# Antibody recognition of a bacterial DUF5678 protein

An aspartate a few residues from the N terminus was the most distinctive feature of this site on a bacterial DUF5678 domain-containing protein. It lay on a strand, with small hydrophobic residues just before it and a glutamate-rich helix and loop beyond. The binder was an antibody Fv. All structures and outcomes here were computed, with the effect of each change judged from a predicted complex and never measured.

Target sequence: MAVGDFMTKEEIYAEFESEWIVLKDPVVENYEVKGGILVSHGKDRDAVYAKMSEIPIPRSIATMYTGKIPKGTAVVI

Starting antibody: VH: EVQLVESGGGLVQPGGSLRLSCAASGFTFRRYWMSWVRQAPGKGLEWVANIDATGSNTYYLDSLKGRFTISRDNAKNSLYLQMNSLRAEDTAVYYCARRQTRKSKDSSPWGQGTLVTVSS VL: DIQMTQSPSSLSASVGDRVTITCRASQGIDDDLAWYQQKPGKAPKLLLYAADKLASGVPSRFSGSGSGTDFTLTISSLQPEDFATYYCQQHYNYPWTFGQGTKVEIK

A model of the two together, with the target as the first chain:
Amino acid sequence: MAVGDFMTKEEIYAEFESEWIVLKDPVVENYEVKGGILVSHGKDRDAVYAKMSEIPIPRSIATMYTGKIPKGTAVVI
Amino acid sequence: EVQLVESGGGLVQPGGSLRLSCAASGFTFRRYWMSWVRQAPGKGLEWVANIDATGSNTYYLDSLKGRFTISRDNAKNSLYLQMNSLRAEDTAVYYCARRQTRKSKDSSPWGQGTLVTVSS
Amino acid sequence: DIQMTQSPSSLSASVGDRVTITCRASQGIDDDLAWYQQKPGKAPKLLLYAADKLASGVPSRFSGSGSGTDFTLTISSLQPEDFATYYCQQHYNYPWTFGQGTKVEIK
């Protein structure tokens, strides 16, 4: 899977093990992200989330984590 | 046994068209992204196109966009490449391939390829 | 476009030798790198994915390392069936690109 692919949520979970994900132009149904265009992925949250600033305005963004949130980790949106 | 078999290659004049087919068996075809990759005689590998599992999204090498169209028929377990306005530089063996996923160790087979020769 | 440069372009080695092939990306590709083996007249075969993970059925003498821009394929003890051309391939960004190949020949 490459940056620029449209990926479903199921494909993201199958492809990426315990990774942080940034999507643009997400498809949202019933307040749930069902997929979107892959912008970045990786194990270093700060590096992955830094890529959000590269998305052109106006922008629609979703973030995901494909593993369990580690103990002691603060999630800041 | 997972198998991919390409067909439809041949000799064609510049400006001509060909449609390549790839018959898939031994796996649930509709669940996998598929690719075309080509190799000019004596040269390295060049990615051509990707298609997602449903056929909803397609991706192309920019220089081929508008001339080549990837498609699939999940009812027939078949992948296609429509090639129009062919040029001499399109001469290559064309492989279809099932896309590898990160969570699966399964072998990602390529077909044995079909030769396209574009020559006057 | 991300250019992939392999080194060396070719090498000669004996059975039992340790062989190292490098692949450099023109920009960071994280671990989105695969290694392929191709024998004459045959389709490429996946050896490694995600830079260092062995594909099913690939012998443990093959190993990979690296992330970002610099990657290595190592064959710890070359076997007769390993004489082939090896390609790295990035799938971080479109277009997907391959290295030019490294031909491994019998000495």

Numbering runs sequentially along each chain. Antibody residues are labelled heavy-chain or light-chain, and unlabelled residues belong to the target. Each trial was compared with the parent sequence, the best design up to that point.

## Trial 1

The first change, heavy-chain R102H, replaced a CDR-H3 arginine that packed against target Glu15 and Phe16 and formed a salt bridge with Glu15. Predicted binding was essentially unchanged, and the parent sequence was kept.

The histidine hydrogen-bonded to the backbone of Ala14 and Glu15, while heavy-chain Arg99 switched its salt bridge from Asp5 to Glu15. This rearrangement may have offset the lost charge.

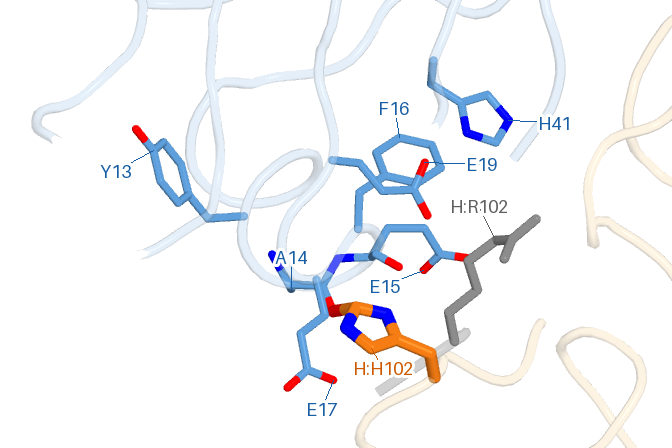
Heavy-chain R102H near target Ala14, Glu15 and Phe16, with the old side chain gray, the new one orange and target residues blue. The close-ups each come from a single predicted structure, whose polar contacts are dashed; a bond that most other predictions lack is treated as absent in the text.

## Trial 2

Heavy-chain W33M and R102N were combined with light-chain Y94R. Besides the arginine, these replaced a CDR-H1 tryptophan that lay against Met1, Asp5 and Glu11, hydrogen-bonding to the last, and a CDR-L3 tyrosine that touched Ala2 and hydrogen-bonded to Asp5. The variant scored far below the parent sequence.

No reliable complex emerged. Losing both aromatic rings around Asp5 was a plausible cause, but the changes could not be separated.

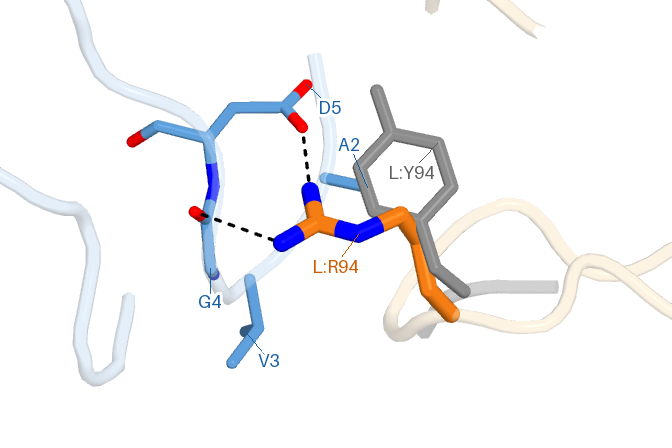
Light-chain Y94R beside target Ala2, Val3 and Asp5.

## Trial 3

Light-chain Y94V altered only the tyrosine that contacted Ala2 and Asp5. Predicted binding was sharply reduced.

The antibody could not be placed with confidence. Valine is short and has no hydroxyl, so it probably gave up both the packing and the hydrogen bond.

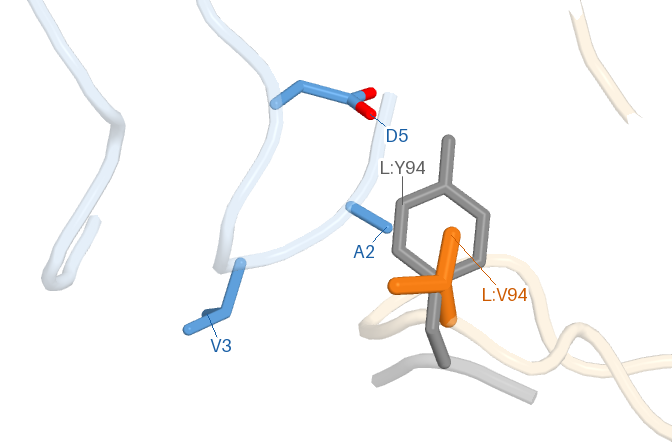
Light-chain Y94V laid onto the parent's pose, with target Ala2, Val3 and Asp5.

## Trial 4

Heavy-chain Y59F removed the hydroxyl from a CDR-H2 tyrosine that rested on Asp5 and hydrogen-bonded to the backbone of Phe6. The result scored well below the parent sequence.

Its binding mode was uncertain. Since the ring remained, the large loss pointed to the hydroxyl and its bond to the target strand.

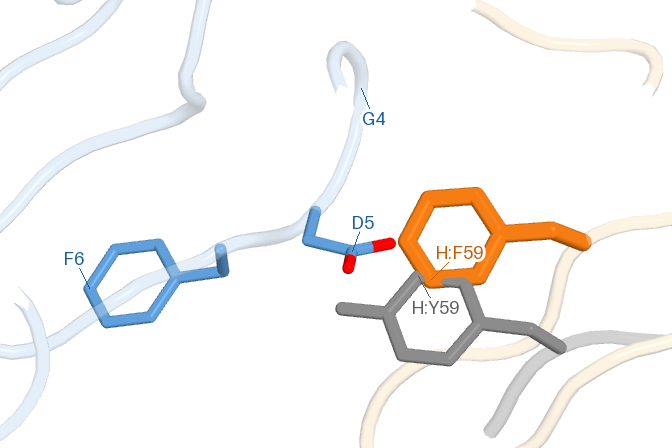
Heavy-chain Y59F beside target Gly4, Asp5 and Phe6.

## Trial 5

Heavy-chain W33R replaced the tryptophan over Met1, Asp5 and Glu11, and light-chain H91N replaced a CDR-L3 histidine bonded to the Met1 backbone. Predicted binding improved, and this became the parent sequence.

Heavy-chain Arg33 formed salt bridges with Asp5 and Glu11 and a hydrogen bond to the Phe6 backbone. Light-chain Asn91 only grazed Met1 and Ala2, and heavy-chain Arg102 lost its salt bridge to Glu15. A cation between carboxylates made chemical sense, but either change could have supplied the gain.

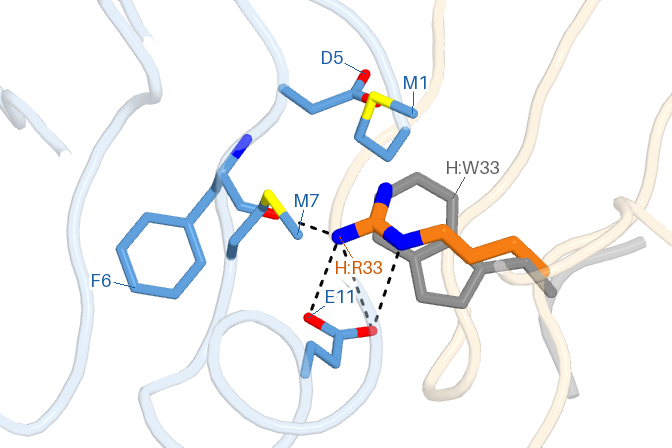
Heavy-chain W33R among target Met1, Asp5, Phe6 and Glu11.

## Trial 6

Light-chain Y94W put a larger ring in place of the tyrosine touching Ala2 and Asp5. This reduced predicted binding severely.

The modelled complex was unreliable. As both a smaller and a larger residue had fared poorly, tyrosine's particular shape and hydroxyl seemed to matter.

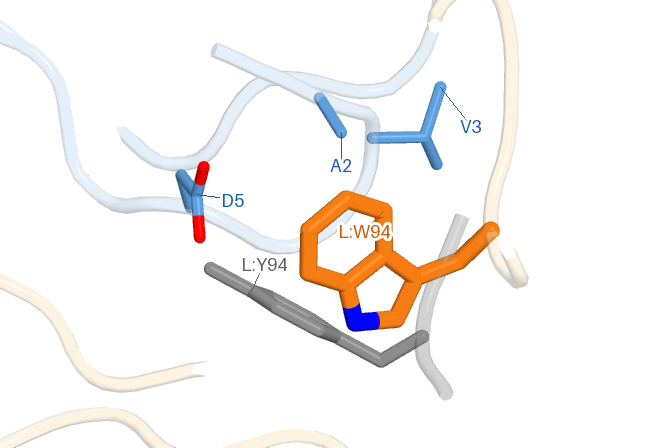
Light-chain Y94W beside target Ala2, Val3 and Asp5.

## Trial 7

Heavy-chain Y59W replaced the tyrosine contacting Asp5 and the Phe6 backbone, while heavy-chain T101S shortened a CDR-H3 threonine that brushed Glu15. The pair scored below the parent sequence.

The serine gained a hydrogen bond to Glu15, but the tryptophan only skimmed Gly4 and Asp5. Heavy-chain Lys103 also lost its bond to the Tyr13 backbone and its packing on Glu17. These losses may have outweighed the new bond.

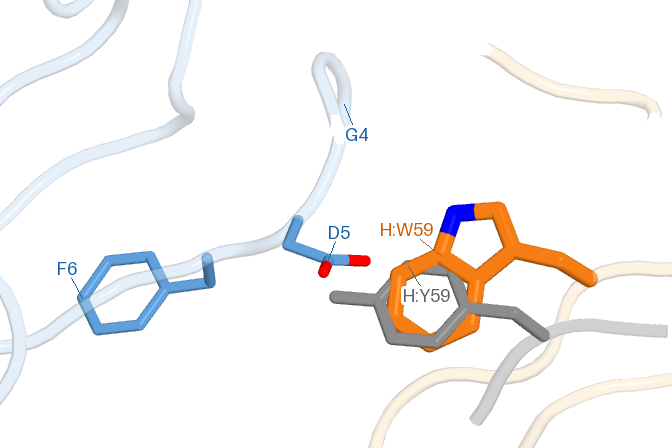
Heavy-chain Y59W beside target Gly4, Asp5 and Phe6.

## Trial 8

Heavy-chain N57K changed a CDR-H2 asparagine in faint contact with Phe6. It came with heavy-chain R102G, at the arginine that still covered Glu15 and Phe16 and now paired with Glu19. A large reduction in predicted binding followed.

No dependable pose was found. Glycine would remove the side-chain contacts and loosen the loop, though the lysine may have shared the blame.

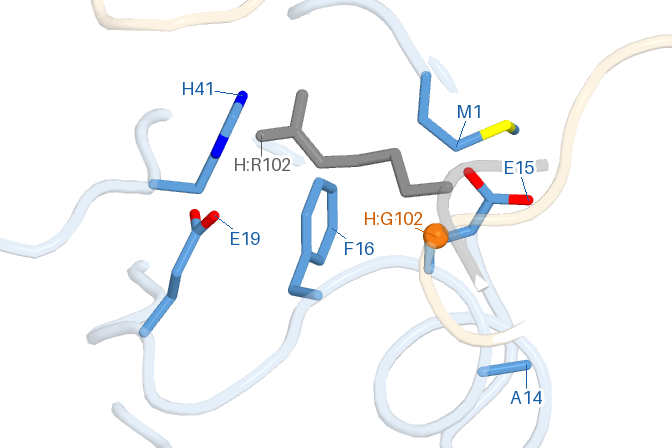
Heavy-chain R102G near target Glu15, Phe16 and Glu19.

## Trial 9

Heavy-chain R99S and R102F replaced two CDR-H3 arginines. The first lay against Met1 and formed a salt bridge with Asp5, and the second paired with Glu19. The variant scored far below the parent sequence.

The prediction settled on no clear arrangement, perhaps because so much positive charge had been withdrawn from an acidic site.

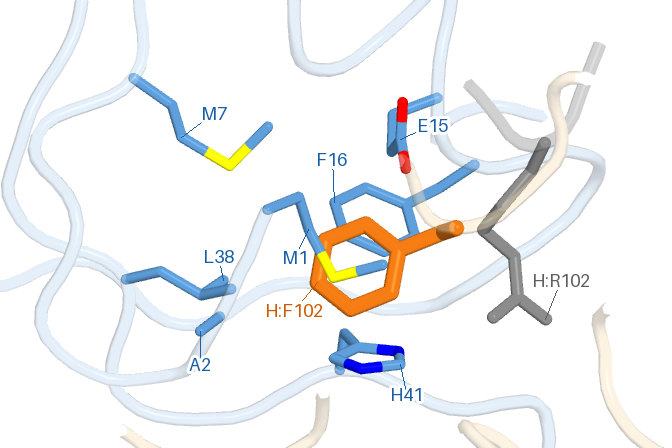
Heavy-chain R102F laid onto the parent's pose, near target Glu15, Phe16 and His41.

## Trial 10

Heavy-chain R33T and T101E were made with light-chain D32R. The old residues had, respectively, bridged Asp5 and Glu11, brushed Glu15, and hydrogen-bonded from CDR-L1 to His41. Predicted binding was greatly reduced.

There was no trustworthy structure to inspect. Lost salt bridges, a new carboxylate beside Glu15 and a reversed charge beside His41 could each have contributed.

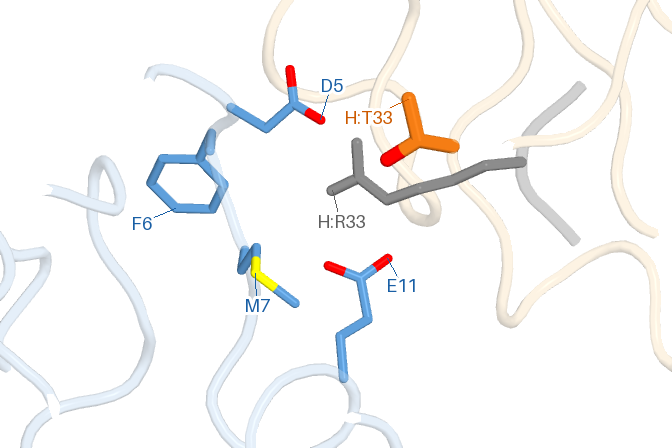
Heavy-chain R33T near target Asp5, Phe6 and Glu11.

## Trial 11

Heavy-chain T101N and light-chain D30N altered residues in marginal contact with Glu15 and His41, respectively. Together they improved predicted binding and were carried forward.

Heavy-chain Asn101 packed against Glu15 and hydrogen-bonded to it, light-chain Asn30 bonded to the His41 backbone, and heavy-chain Lys103 gained contact with Phe16. Neutral amides can donate hydrogen bonds without repelling an acidic surface, which may explain the joint gain.

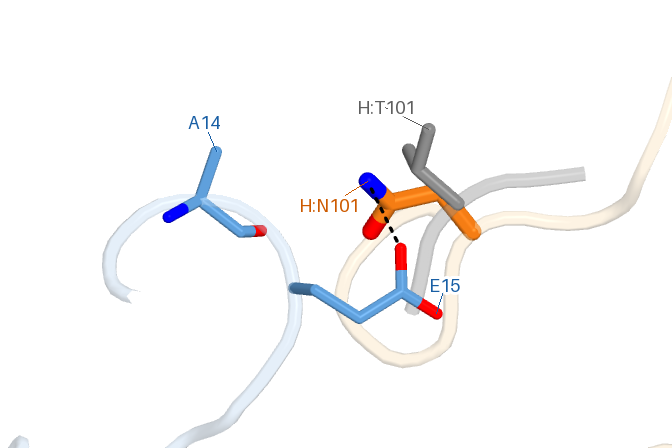
Heavy-chain T101N beside target Ala14 and Glu15.

## Trial 12

Heavy-chain R102N replaced the arginine contacting Glu15, Phe16 and Glu19, and light-chain N93L replaced a CDR-L3 asparagine resting on Val3. This combination scored far below the parent sequence.

The leucine still touched Val3. Heavy-chain Asn102 bonded to Glu15 but no longer engaged Phe16 or Glu19. Heavy-chain Asn101 lost its bond to Glu15, and heavy-chain Lys103 its salt bridge to Glu17. Disruption along CDR-H3 was the likelier cause, although neither change was tested alone.

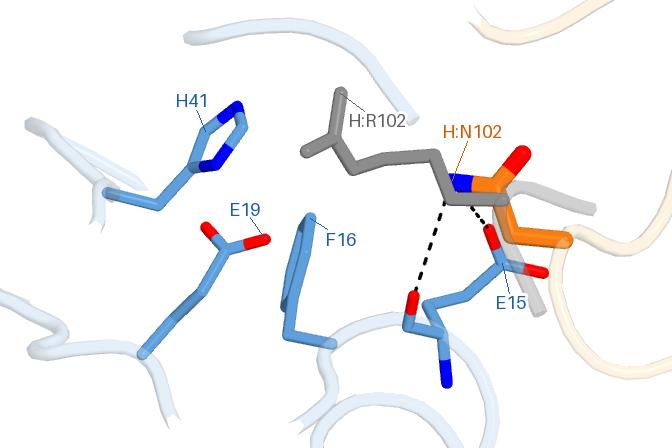
Heavy-chain R102N near target Glu15, Phe16 and Glu19.

## Trial 13

Heavy-chain Y59W was now made alone, at the tyrosine contacting Asp5 and the Phe6 backbone. Predicted binding was reduced.

The tryptophan packed on Asp5 but made no bond to Phe6. Like phenylalanine, it lacked the hydroxyl that this position appeared to need.

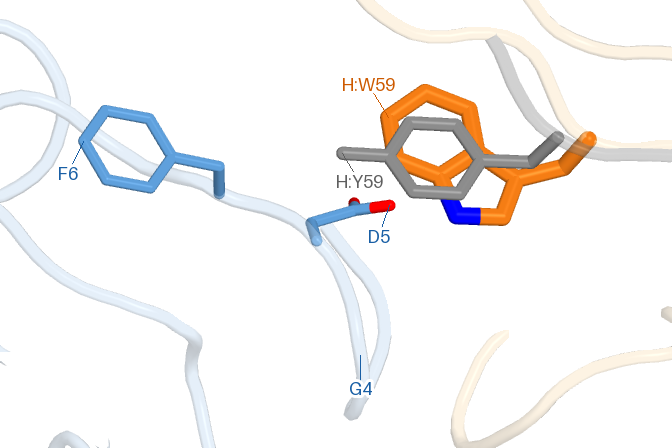
Heavy-chain Y59W against target Gly4, Asp5 and Phe6.

## Trial 14

Heavy-chain R33Y replaced the arginine contacting Met1, Asp5, Phe6 and Glu11, while light-chain Y94F removed the hydroxyl directed at Asp5. The variant scored far below the parent sequence.

Its placement on the target was doubtful. Both changes took polar partners from Asp5, so the loss fitted a role for the light-chain hydroxyl without isolating it.

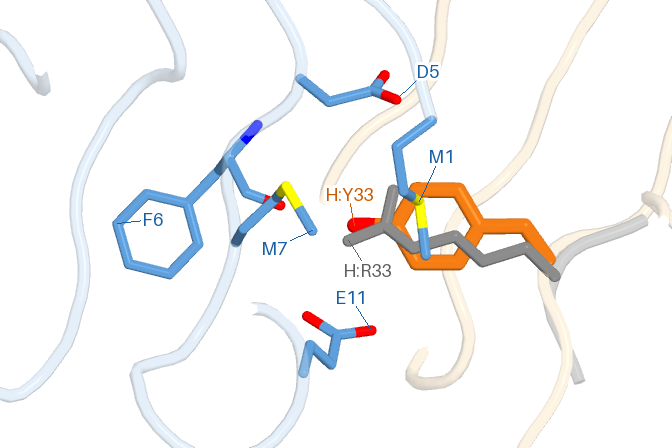
Heavy-chain R33Y laid onto the parent's pose, with target Met1, Asp5 and Glu11.

## Trial 15

Heavy-chain R33W returned the arginine bridging Asp5 and Glu11 to the original tryptophan. Predicted binding improved, making this the new parent sequence.

The indole again covered Met1, Asp5 and Glu11 and hydrogen-bonded to Glu11, while light-chain Asn93 eased away from Val3. Broad packing apparently served better here than added salt bridges. The gain in trial 5 may therefore have come from light-chain H91N, unless the intervening changes had shifted the preference.

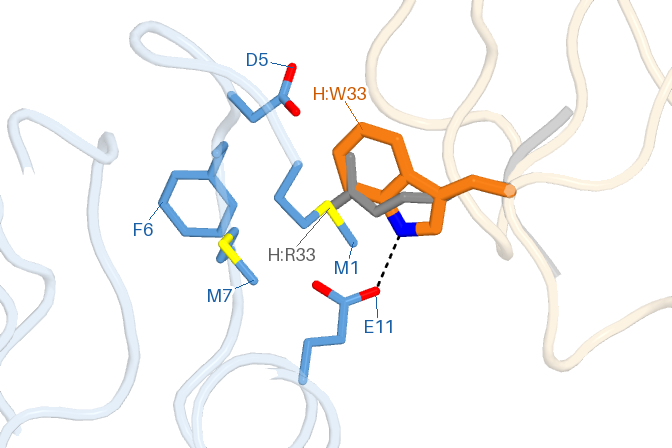
Heavy-chain R33W among target Met1, Asp5, Phe6 and Glu11.

## Trial 16

Heavy-chain N57D placed a charge at the asparagine grazing Phe6, and light-chain D32E lengthened the aspartate bonded to His41. These changes reduced predicted binding markedly.

No convincing complex resulted. The added carboxylate may have been repelled by the acidic site, or the longer side chain may have fitted His41 poorly.

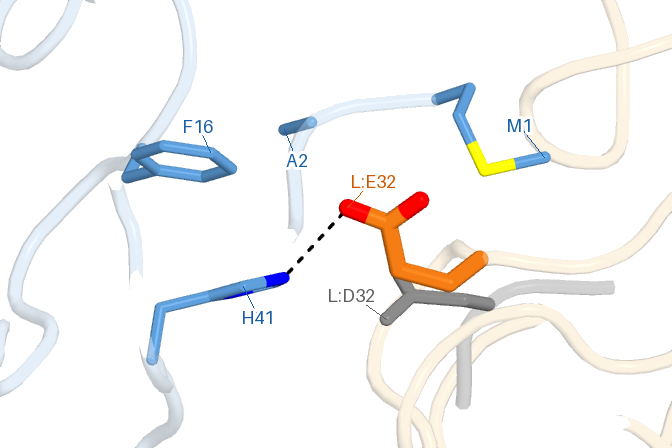
Light-chain D32E near target Met1, Phe16 and His41.

## Trial 17

Heavy-chain R102Y and K103D replaced the arginine paired with Glu19 and the lysine paired with Glu17. The lysine had also lain along Ala14, Glu15 and Phe16 and bonded to the Tyr13 backbone. The variant scored far below the parent sequence.

The pose was unresolved, probably because the loop now presented an acid, in place of two bases, to a cluster of glutamates.

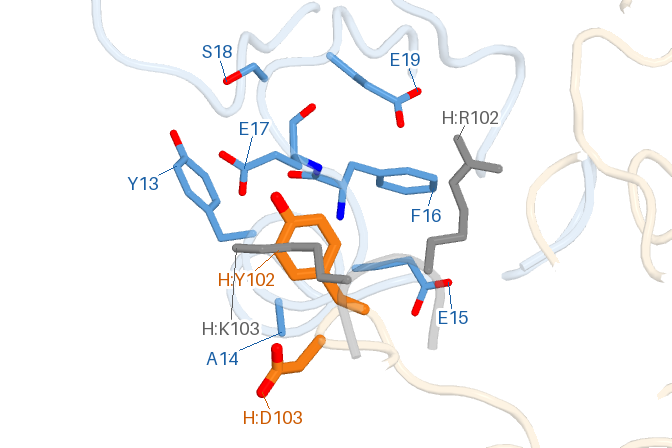
Heavy-chain R102Y and K103D laid onto the parent's pose, near target Glu15, Glu17 and Glu19.

## Trial 18

Heavy-chain S107P altered a CDR-H3 serine with no consistent target contact. It was joined by light-chain N93S, at a residue skimming Ala2 and Val3, and light-chain W96I, at a CDR-L3 tryptophan packed on Ala2. Predicted binding improved, and all three were retained.

The proline made no steady contact, the serine and isoleucine touched the target only lightly, and heavy-chain Trp33 gained packing on Phe6. These contacts did not clearly explain the gain. A stiffer CDR-H3 or extra room near Ala2 may have helped.

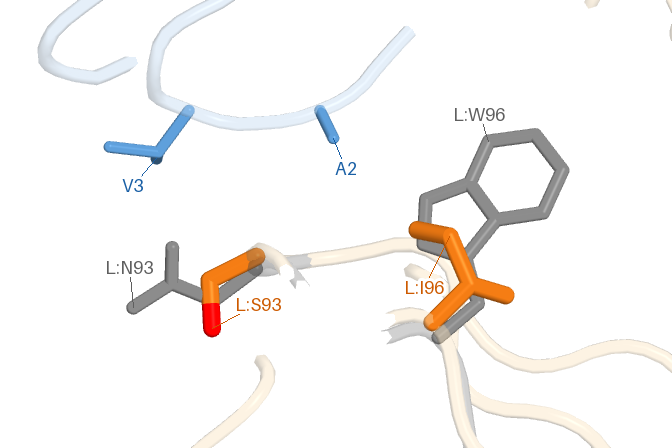
Light-chain N93S and W96I beside target Ala2 and Val3.

## What the target favored

The design from trial 18 was the best overall, with a confidently modelled interface and predicted binding greatly improved over the start. It carried heavy-chain T101N and S107P and light-chain D30N, H91N, N93S and W96I.

Final antibody: VH: EVQLVESGGGLVQPGGSLRLSCAASGFTFRRYWMSWVRQAPGKGLEWVANIDATGSNTYYLDSLKGRFTISRDNAKNSLYLQMNSLRAEDTAVYYCARRQNRKSKDPSPWGQGTLVTVSS VL: DIQMTQSPSSLSASVGDRVTITCRASQGINDDLAWYQQKPGKAPKLLLYAADKLASGVPSRFSGSGSGTDFTLTISSLQPEDFATYYCQQNYSYPITFGQGTKVEIK

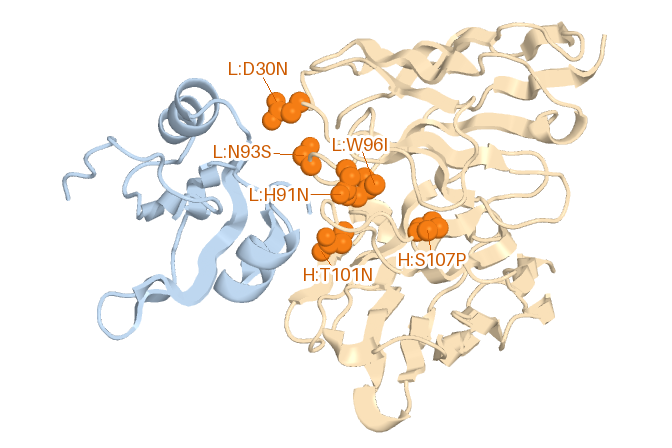
The final complex, with the target pale blue, the antibody pale orange and side chains that differ from the start shown as orange spheres.

Around target Asp5, the predictions favored aromatic side chains that also donate hydrogen bonds. Heavy-chain Tyr59 reached the Phe6 backbone and light-chain Tyr94 reached Asp5, and every variant replacing either scored lower. Heavy-chain position 33 accepted arginine but did better with tryptophan in the direct comparison. Heavy-chain Arg99 supplied a salt bridge to Asp5, while light-chain Tyr92 held Val3 through packing and backbone pairing.

Along the glutamate-rich stretch, the predictions favored a neutral donor followed by long basic side chains: heavy-chain Asn101 for Glu15, heavy-chain Arg102 for Glu19 and heavy-chain Lys103 for Glu17. Histidine was the only replacement for that arginine seen without a loss. Light-chain Asp32 remained the preferred partner for His41, although this evidence, like much of that for CDR-H3, came from combined changes.

The gains mostly involved peripheral positions and left this core in place. The predictions argued against removing the hydroxyls of heavy-chain Tyr59 and light-chain Tyr94, stripping positive charge from CDR-H3, or adding carboxylates opposite the target's own.